Target, an M55 family metallopeptidase from a Candidatus Bathyarchaeota archaeon: MKVYIVCDLEGVAGVVDFKKQCMEDGAYYQQAIRVATHELNALVEGLIEGGATEVYAWPGHGDFPGGIDFELLHPECKLVMHAGDGGPAGIDENFDAMVLHGLHGMAGAPSGVLSHSFYPMPRNIWFDDVLIGEIAMNIYSFCEHNVPCIMVTGDQAAVDEATRLIHNIEGVAVKWGLSEKEKLGALTVRQAISLSPAKARERIREAAQRALQRVSEFKPLKLKKPFTLRVEYIEPKYVEEKANLPGVTRLDEFTITKQCHGLEDVIL

Starting minibinder, 77 residues: GFFRFFNSKLMIRFIYDELVKKGASEESLKLFKEIMDYVQAGDDEMVKKLISKMSKKDADNMRFFVSLFRYFARKNR

Predicted complex (target, then binder):
Amino acid sequence: MKVYIVCDLEGVAGVVDFKKQCMEDGAYYQQAIRVATHELNALVEGLIEGGATEVYAWPGHGDFPGGIDFELLHPECKLVMHAGDGGPAGIDENFDAMVLHGLHGMAGAPSGVLSHSFYPMPRNIWFDDVLIGEIAMNIYSFCEHNVPCIMVTGDQAAVDEATRLIHNIEGVAVKWGLSEKEKLGALTVRQAISLSPAKARERIREAAQRALQRVSEFKPLKLKKPFTLRVEYIEPKYVEEKANLPGVTRLDEFTITKQCHGLEDVIL
Amino acid sequence: GFFRFFNSKLMIRFIYDELVKKGASEESLKLFKEIMDYVQAGDDEMVKKLISKMSKKDADNMRFFVSLFRYFARKNR
């Protein structure tokens, strides 16, 4: 079976600080990407044990190096390099499944560790009446190619978010948000409880094997088209910037709306 | 690709407001727009030179927000 992994850094066990761990010049960034890569490797090993013969990963944490230490990468994993332009590269109908690794909850998610939706100014995003974030956007992009999402790892908020979309998804929560530590627009950092890296790897490997053995139980999530996009921003000034774009209407002081005929029409 | 959600103009406006909230000097705020032009142009040496003209407090905050801009720009490109 051919499997595609979307991996991010913010949802990795022990990764709890944007400045120190998620930004490339952070004092703990190099440690964070090593932990992330070992976590990814455990996922790859579990997928192979579950029947994977080809495994690809797209490091969604930026263009380069993308939050992954390439020297440490599992020998059976192929990595998309220069990941930054236009979402997960190389998706086609020949993939049997996709997996979300190291994702985080959307802006405002209860108990999210590093919660946000793309950047600090979107507070809420809807397709029709469904509240969405980065998890939904990734899942829908693969469903365009008839590829089902079978597994998610991240904080508990990410697991809950994915489970609302795919009720039977294999979920591994590796950390839990507690009290709010910091807020930057709609971006929230929380004090967190985390599994050790070794325990997170153990749980991810076991879940990956189960998820792929259960692959026939998963259906590609369907995106209804057309759909009404709504984006609520933290302040009215961000609506002003967007309100003059083609097809965009001001719904209220904080919110734009747009009719979309596919994911390519989405603006934030 | 449909993940091209980053709006550099909005992010720059957000950072400006955050610098004001942190008490950035008028001189530092005047340099901010030029700094962000060089950030977007990839001229790291000019960014460092302009930041070096600031007080320690304003320089530390400016470095943080430049890193934050790069973080979201790379993540949502």

The site combines a hydrophobic surface around target F118, Y119, P120, M121 and L184, a glycine-rich loop at G86 and G87, and an acidic cluster of D8, E10 and E134. The binder meets it with its N-terminal loop and helices 1 and 4. All structures and outcomes here are computed predictions, untested by experiment. Each mutant is built on and compared with the reference, the best design so far.

## Mutant 1: F3Q/Y71Q

Binder F3 lies against target G86, G87, P88 and M137. Y71, in helix 4, hydrogen-bonds to target E10 and contacts F18, C22, M23 and H61. Computed binding is essentially unchanged, and the starting design remains the reference.

Q3 moves to target D85, while Q71 keeps M23 and bonds to the E24 backbone. Binder K75 loses its salt bridges, but new contacts from binder G1 and F2 may compensate.

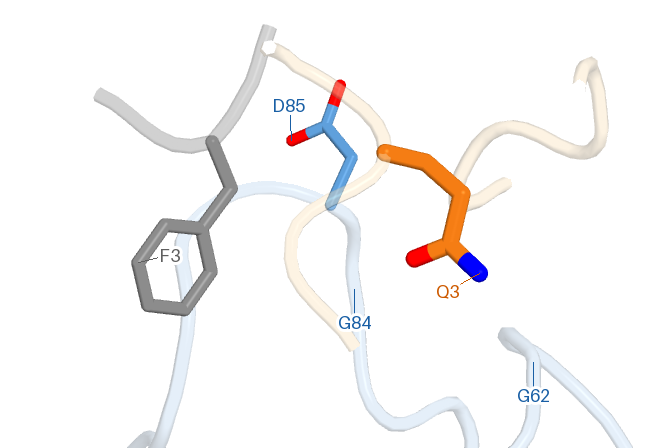
F3Q near target G62, G84 and D85, with the old binder laid onto the new pose (old side chain gray, new orange, target blue). Throughout, dashed lines are the polar contacts of just the one model drawn; the text goes by what most predictions agree on, which may be fewer bonds.

## Mutant 2: F5V/L68K

Binder F5, in the N-terminal loop, rests on target F118, M137, V266 and L268, and L68 in helix 4 touches target M23 and L184. The mutant is a far poorer predicted binder and is discarded.

No reliable bound arrangement emerges. Shrinking one hydrophobic side chain and charging another could each spoil nonpolar packing, but their effects cannot be separated.

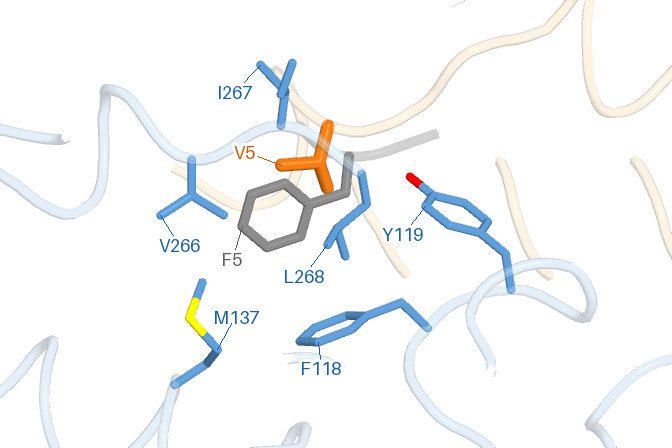
F5V with target F118, M137, V266 and L268.

## Mutant 3: R4H/R74A

Both arginines form salt bridges, binder R4 with target D85 and binder R74 with target E24. The pair of mutations is computed to be favorable, giving a new reference.

H4 settles against target G86, and A74 against G62 and D63. Binder F2 gains contact with target E144, F3 reaches target F118, and Y71 hydrogen-bonds to target H61. Smaller side chains may allow a closer fit that outweighs the lost ion pairs.

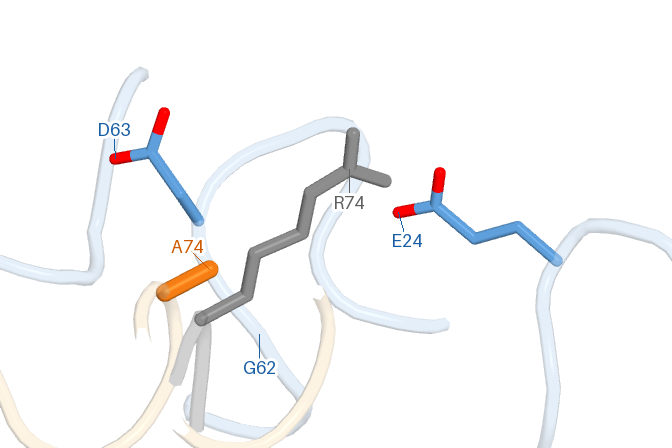
R74A with target E24, G62 and D63.

## Mutant 4: Y71F/K75Y

Binder Y71 hydrogen-bonds to target E10 and H61. One turn along helix 4, K75 pairs with target D8, E10 and E134 and bonds to H116. The modelled interaction gets weaker, so neither mutation is kept.

F71 still touches target F18 and H61 but has no hydroxyl to offer. Y75 turns to target G60, H61 and G62. Leaving the acidic cluster without its positive partner is a plausible cost, although both mutations remove polar bonds.

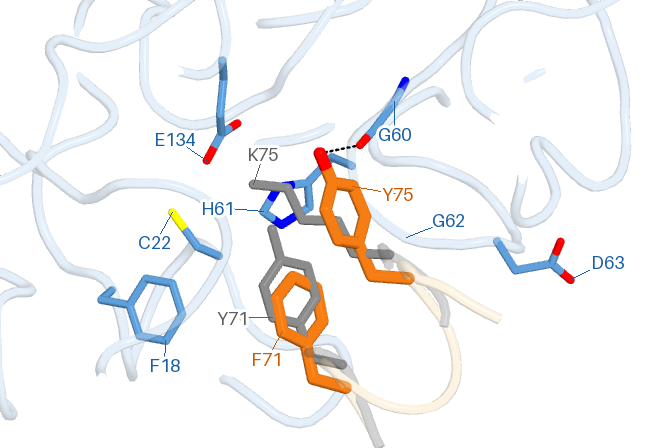
K75Y and Y71F with target F18, G60, H61, G62 and E134.

## Mutant 5: K9N/M11V/R77N

In helix 1, binder K9 forms a salt bridge with target E241, and M11 covers target P120 and M121. The terminal R77 only grazes target G84 and G86. Computed binding goes down, and the reference stands.

N9 finds no stable partner, V11 hardly reaches target M121, and N77 remains peripheral. The shorter residues in helix 1 probably give up useful charge pairing and packing.

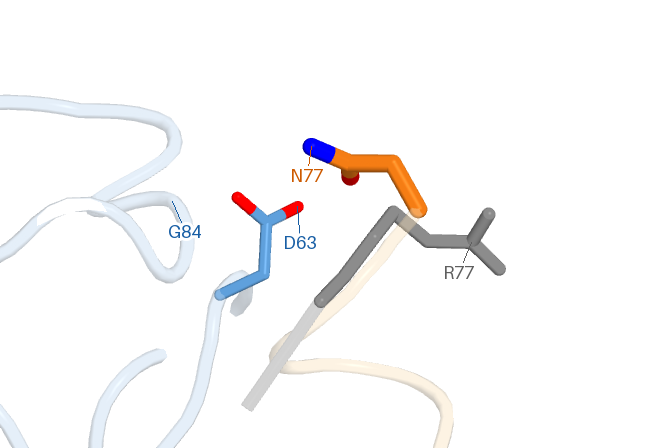
R77N near target D63 and G84, with the old binder laid onto the new pose.

## Mutant 6: F65Y

Binder F65, in helix 4, leans on target L184. Adding a hydroxyl makes no appreciable difference to predicted affinity, and the phenylalanine stays.

Y65 only brushes that leucine, suggesting that this contact contributes little.

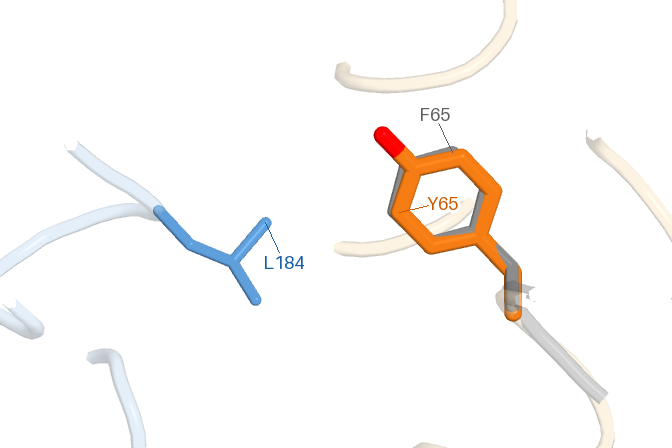
F65Y beside target L184.

## Mutant 7: F5L/F14M/K21R

Binder F5 contacts target F118, M137 and V266 through L268. F14, in helix 1, sits among target P120, M121, L184, G185 and I234, while K21 is at the fringe near target E235. Together the mutations are expected to reduce affinity and are dropped.

L5 loses target M137 and I267, and M14 exchanges G185 and I234 for Y238. R21 pairs with target E235 but also approaches the positive K237. The aromatic rings may fill their sites better, though neither is tested alone.

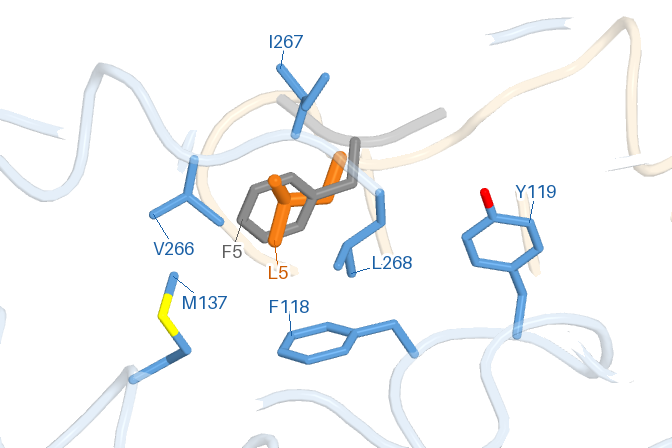
F5L with target F118, M137, V266, I267 and L268.

## Mutant 8: F2S

The backbone of binder F2 bonds to target G86, and its ring lies across target S141, E144, L263 and E264. This mutant is a poorer predicted binder, so F2 is retained.

S2 preserves the backbone bond but none of the ring's contacts, and binder F3 loses target F118. The side chain's packing apparently adds something that the backbone bond cannot supply.

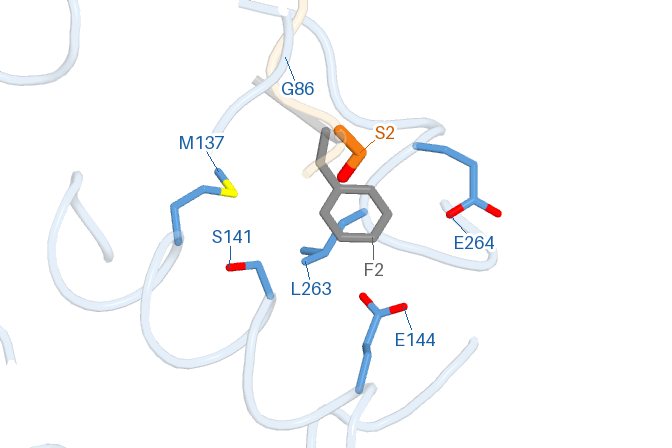
F2S with target G86, S141, E144, L263 and E264.

## Mutant 9: F2H/L68M/Y71N

Binder F2 covers the patch around target E144 and L263. L68 touches target F18, M23 and L184, and Y71 bonds to target E10 and H61. The modelled interaction is about as strong as before, leaving the reference in place.

H2 keeps target L263 and E264 and hydrogen-bonds to E144, so a polar ring seems a workable substitute. M68 retains target F18 and L184, and N71 still bonds to H61. Gains and losses could also be cancelling.

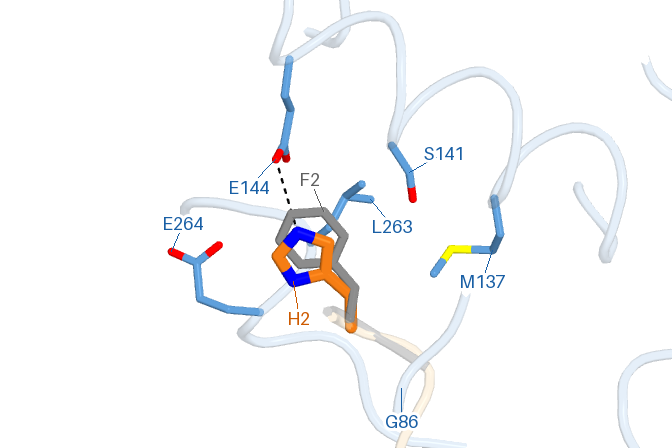
F2H with target G86, E144, L263 and E264.

## Mutant 10: R13A

Binder R13, in helix 1, forms a salt bridge with target E241. Truncating it is computed to be neutral, and the mutation is not adopted.

A13 makes only slight contact with target K237. The bridge appears dispensable, perhaps because water competes well for surface charges and binder K9 can pair with the same glutamate.

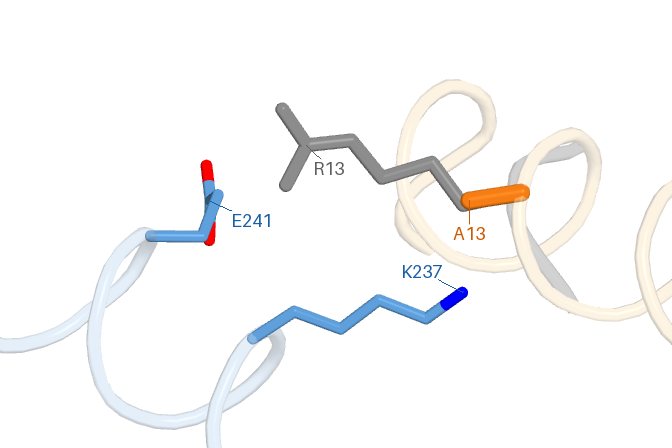
R13A with target K237 and E241.

## Mutant 11: E18D/K75R/N76G

Binder E18 lies against target L184, and K75 engages the acidic cluster and target H116. N76 touches target F118 and bonds to its backbone. The combination is computed to be unfavorable and is set aside.

R75 keeps the salt bridges, bonding to target H61 in place of H116. D18 pulls back from target L184, and G76 leaves F118. With the charge preserved, lost packing or glycine's tendency to loosen a helix is a likelier explanation.

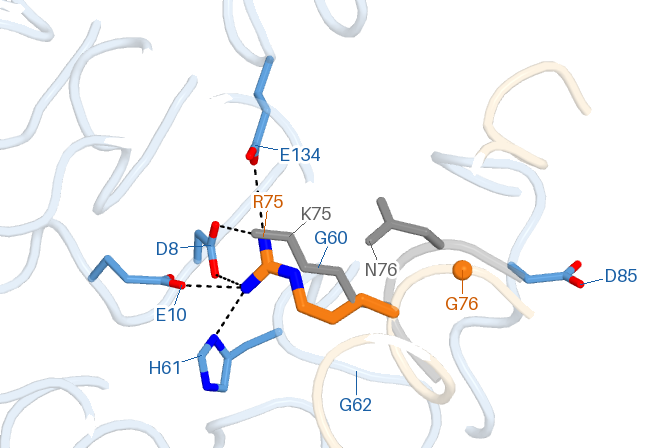
K75R and N76G with target D8, E10, H61, D85 and E134.

## Mutant 12: F3W/F14W/F72E

Binder F3 spans the glycine-rich loop and target F118, M137 and N138, and F14 sits between target P120 and I234. F72, in helix 4, nestles against target F18, F118, Y119 and P120. Computed binding falls sharply, and the reference is unchanged.

W3 keeps the old packing partners, and W14 trades target I234 for Y238. E72 scarcely engages its surroundings. A carboxylate facing this hydrophobic surface is the leading suspect, although the tryptophans may contribute.

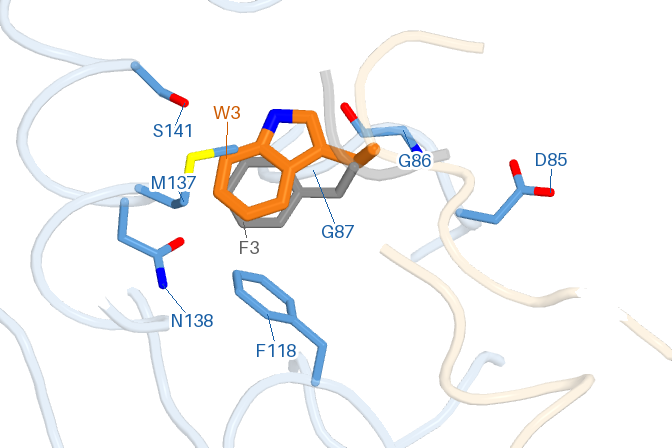
F3W with target G86, G87, F118, M137 and N138.

## Mutant 13: L10M

Binder L10, in helix 1, touches target Y238 and E241. Methionine here is expected to enhance affinity, and this mutant becomes the reference.

M10 keeps those contacts and extends to target Y119, M121, Y233 and K242. Its longer, unbranched chain probably fits farther into this tyrosine-lined recess. As the only mutation, it earns the credit.

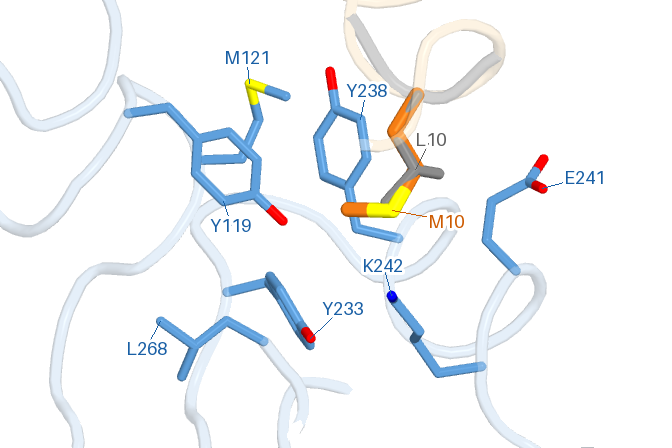
L10M with target Y119, M121, Y233, Y238, E241 and K242.

## Mutant 14: F2G

Binder F2 still bonds through its backbone to target G86 and covers S141, E144, L263 and E264. Without the side chain, the modelled interaction weakens, and the mutation is rejected.

G2 merely skims target G86 and G87, and binder F3 loses its packing against G86. As with serine, the ring's contacts vanish, and the added flexibility may also unsettle the loop.

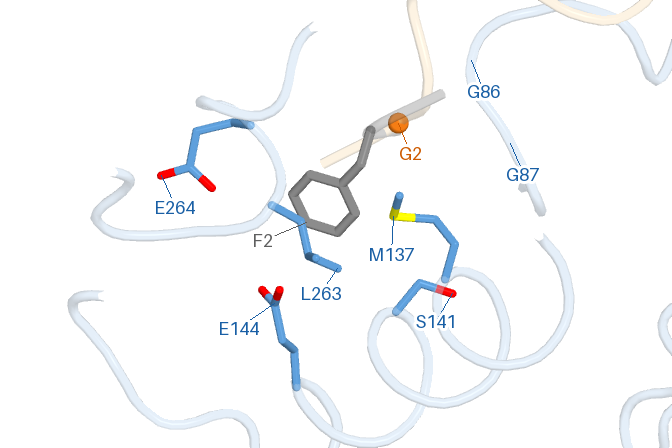
F2G with target G86, G87, S141, E144, L263 and E264.

## Mutant 15: R13M/L68M/N76F

Binder R13 pairs with target E241, L68 contacts target F18, M23 and L184, and N76 bonds to the target F118 backbone. The mutant is a better predicted binder and takes over as the reference.

M13 lies along target K237, Y238 and E241, M68 keeps F18 and L184, and F76 rests on F118 without the hydrogen bond. Binder M11, F64 and S67 gain contacts with target Y119, F18 and M23, respectively. Broader nonpolar packing probably outweighs the lost polar bonds, but no single mutation can be credited.

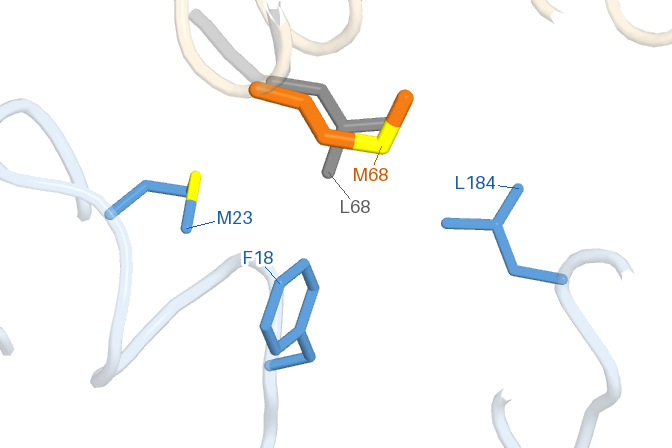
L68M with target F18, M23 and L184.

## Mutant 16: F2G/F3W

Binder F2 and F3 both bond to the target G86 backbone, with one ring toward target L263 and the other toward P88 and M137. Predicted affinity holds roughly level, and the reference is kept.

G2 retains its backbone bond, W3 keeps the packing partners of F3, and binder K22 gains a salt bridge with target E182. F2G alone was computed to be unfavorable, so the larger tryptophan or the newer background may offset it. The contacts do not settle which.

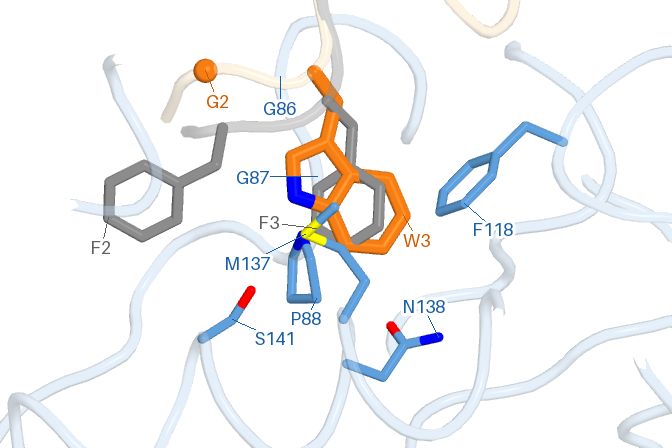
F3W and F2G with target G86, G87, P88, F118, M137 and N138.

## What the target favors

The best design is mutant 15, which carries R4H/L10M/R13M/L68M/R74A/N76F. It is a far better predicted binder than the start, with a confidently modelled interface.

Final sequence: GFFHFFNSKMMIMFIYDELVKKGASEESLKLFKEIMDYVQAGDDEMVKKLISKMSKKDADNMRFFVSMFRYFAAKFR

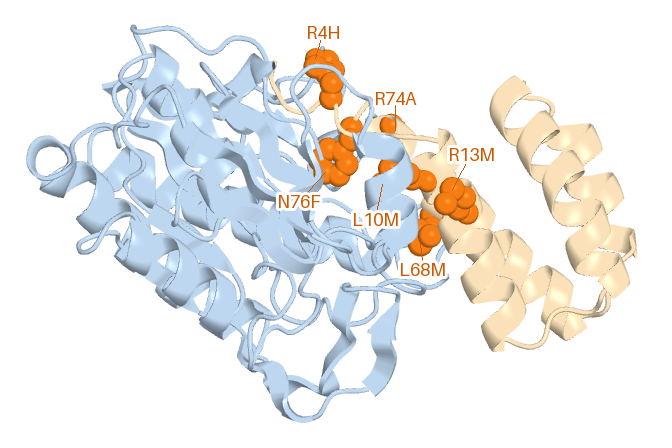
The final complex, with the target pale blue, the binder pale orange and the side chains that differ from the start as orange spheres.

The predictions favor broad hydrophobic contact. In the binder's N-terminal loop, that means a ring at position 2, backbone bonding to target G86, and F3 and F5 against target F118 and M137. In helix 1, the clearest preference is methionine at position 10, reaching target Y119, Y233 and Y238. M11 and F14 cover the surface around target M121, and methionine suits position 13. In helix 4, the favored set is M68, F72 and F76 against target F18, L184 and F118, with a positive residue at 75 for the acidic cluster.

The salt bridges of binder R4, R13 and R74 appear expendable, position 65 accepts tyrosine, and position 71 tolerates amides alongside other mutations. The predictions argue against removing the ring at position 2 on its own and, from combined mutations only, against shrinking residues 5 and 11. Above all they caution against charge at hydrophobic positions 68 and 72, a feature of both mutants with the steepest computed losses.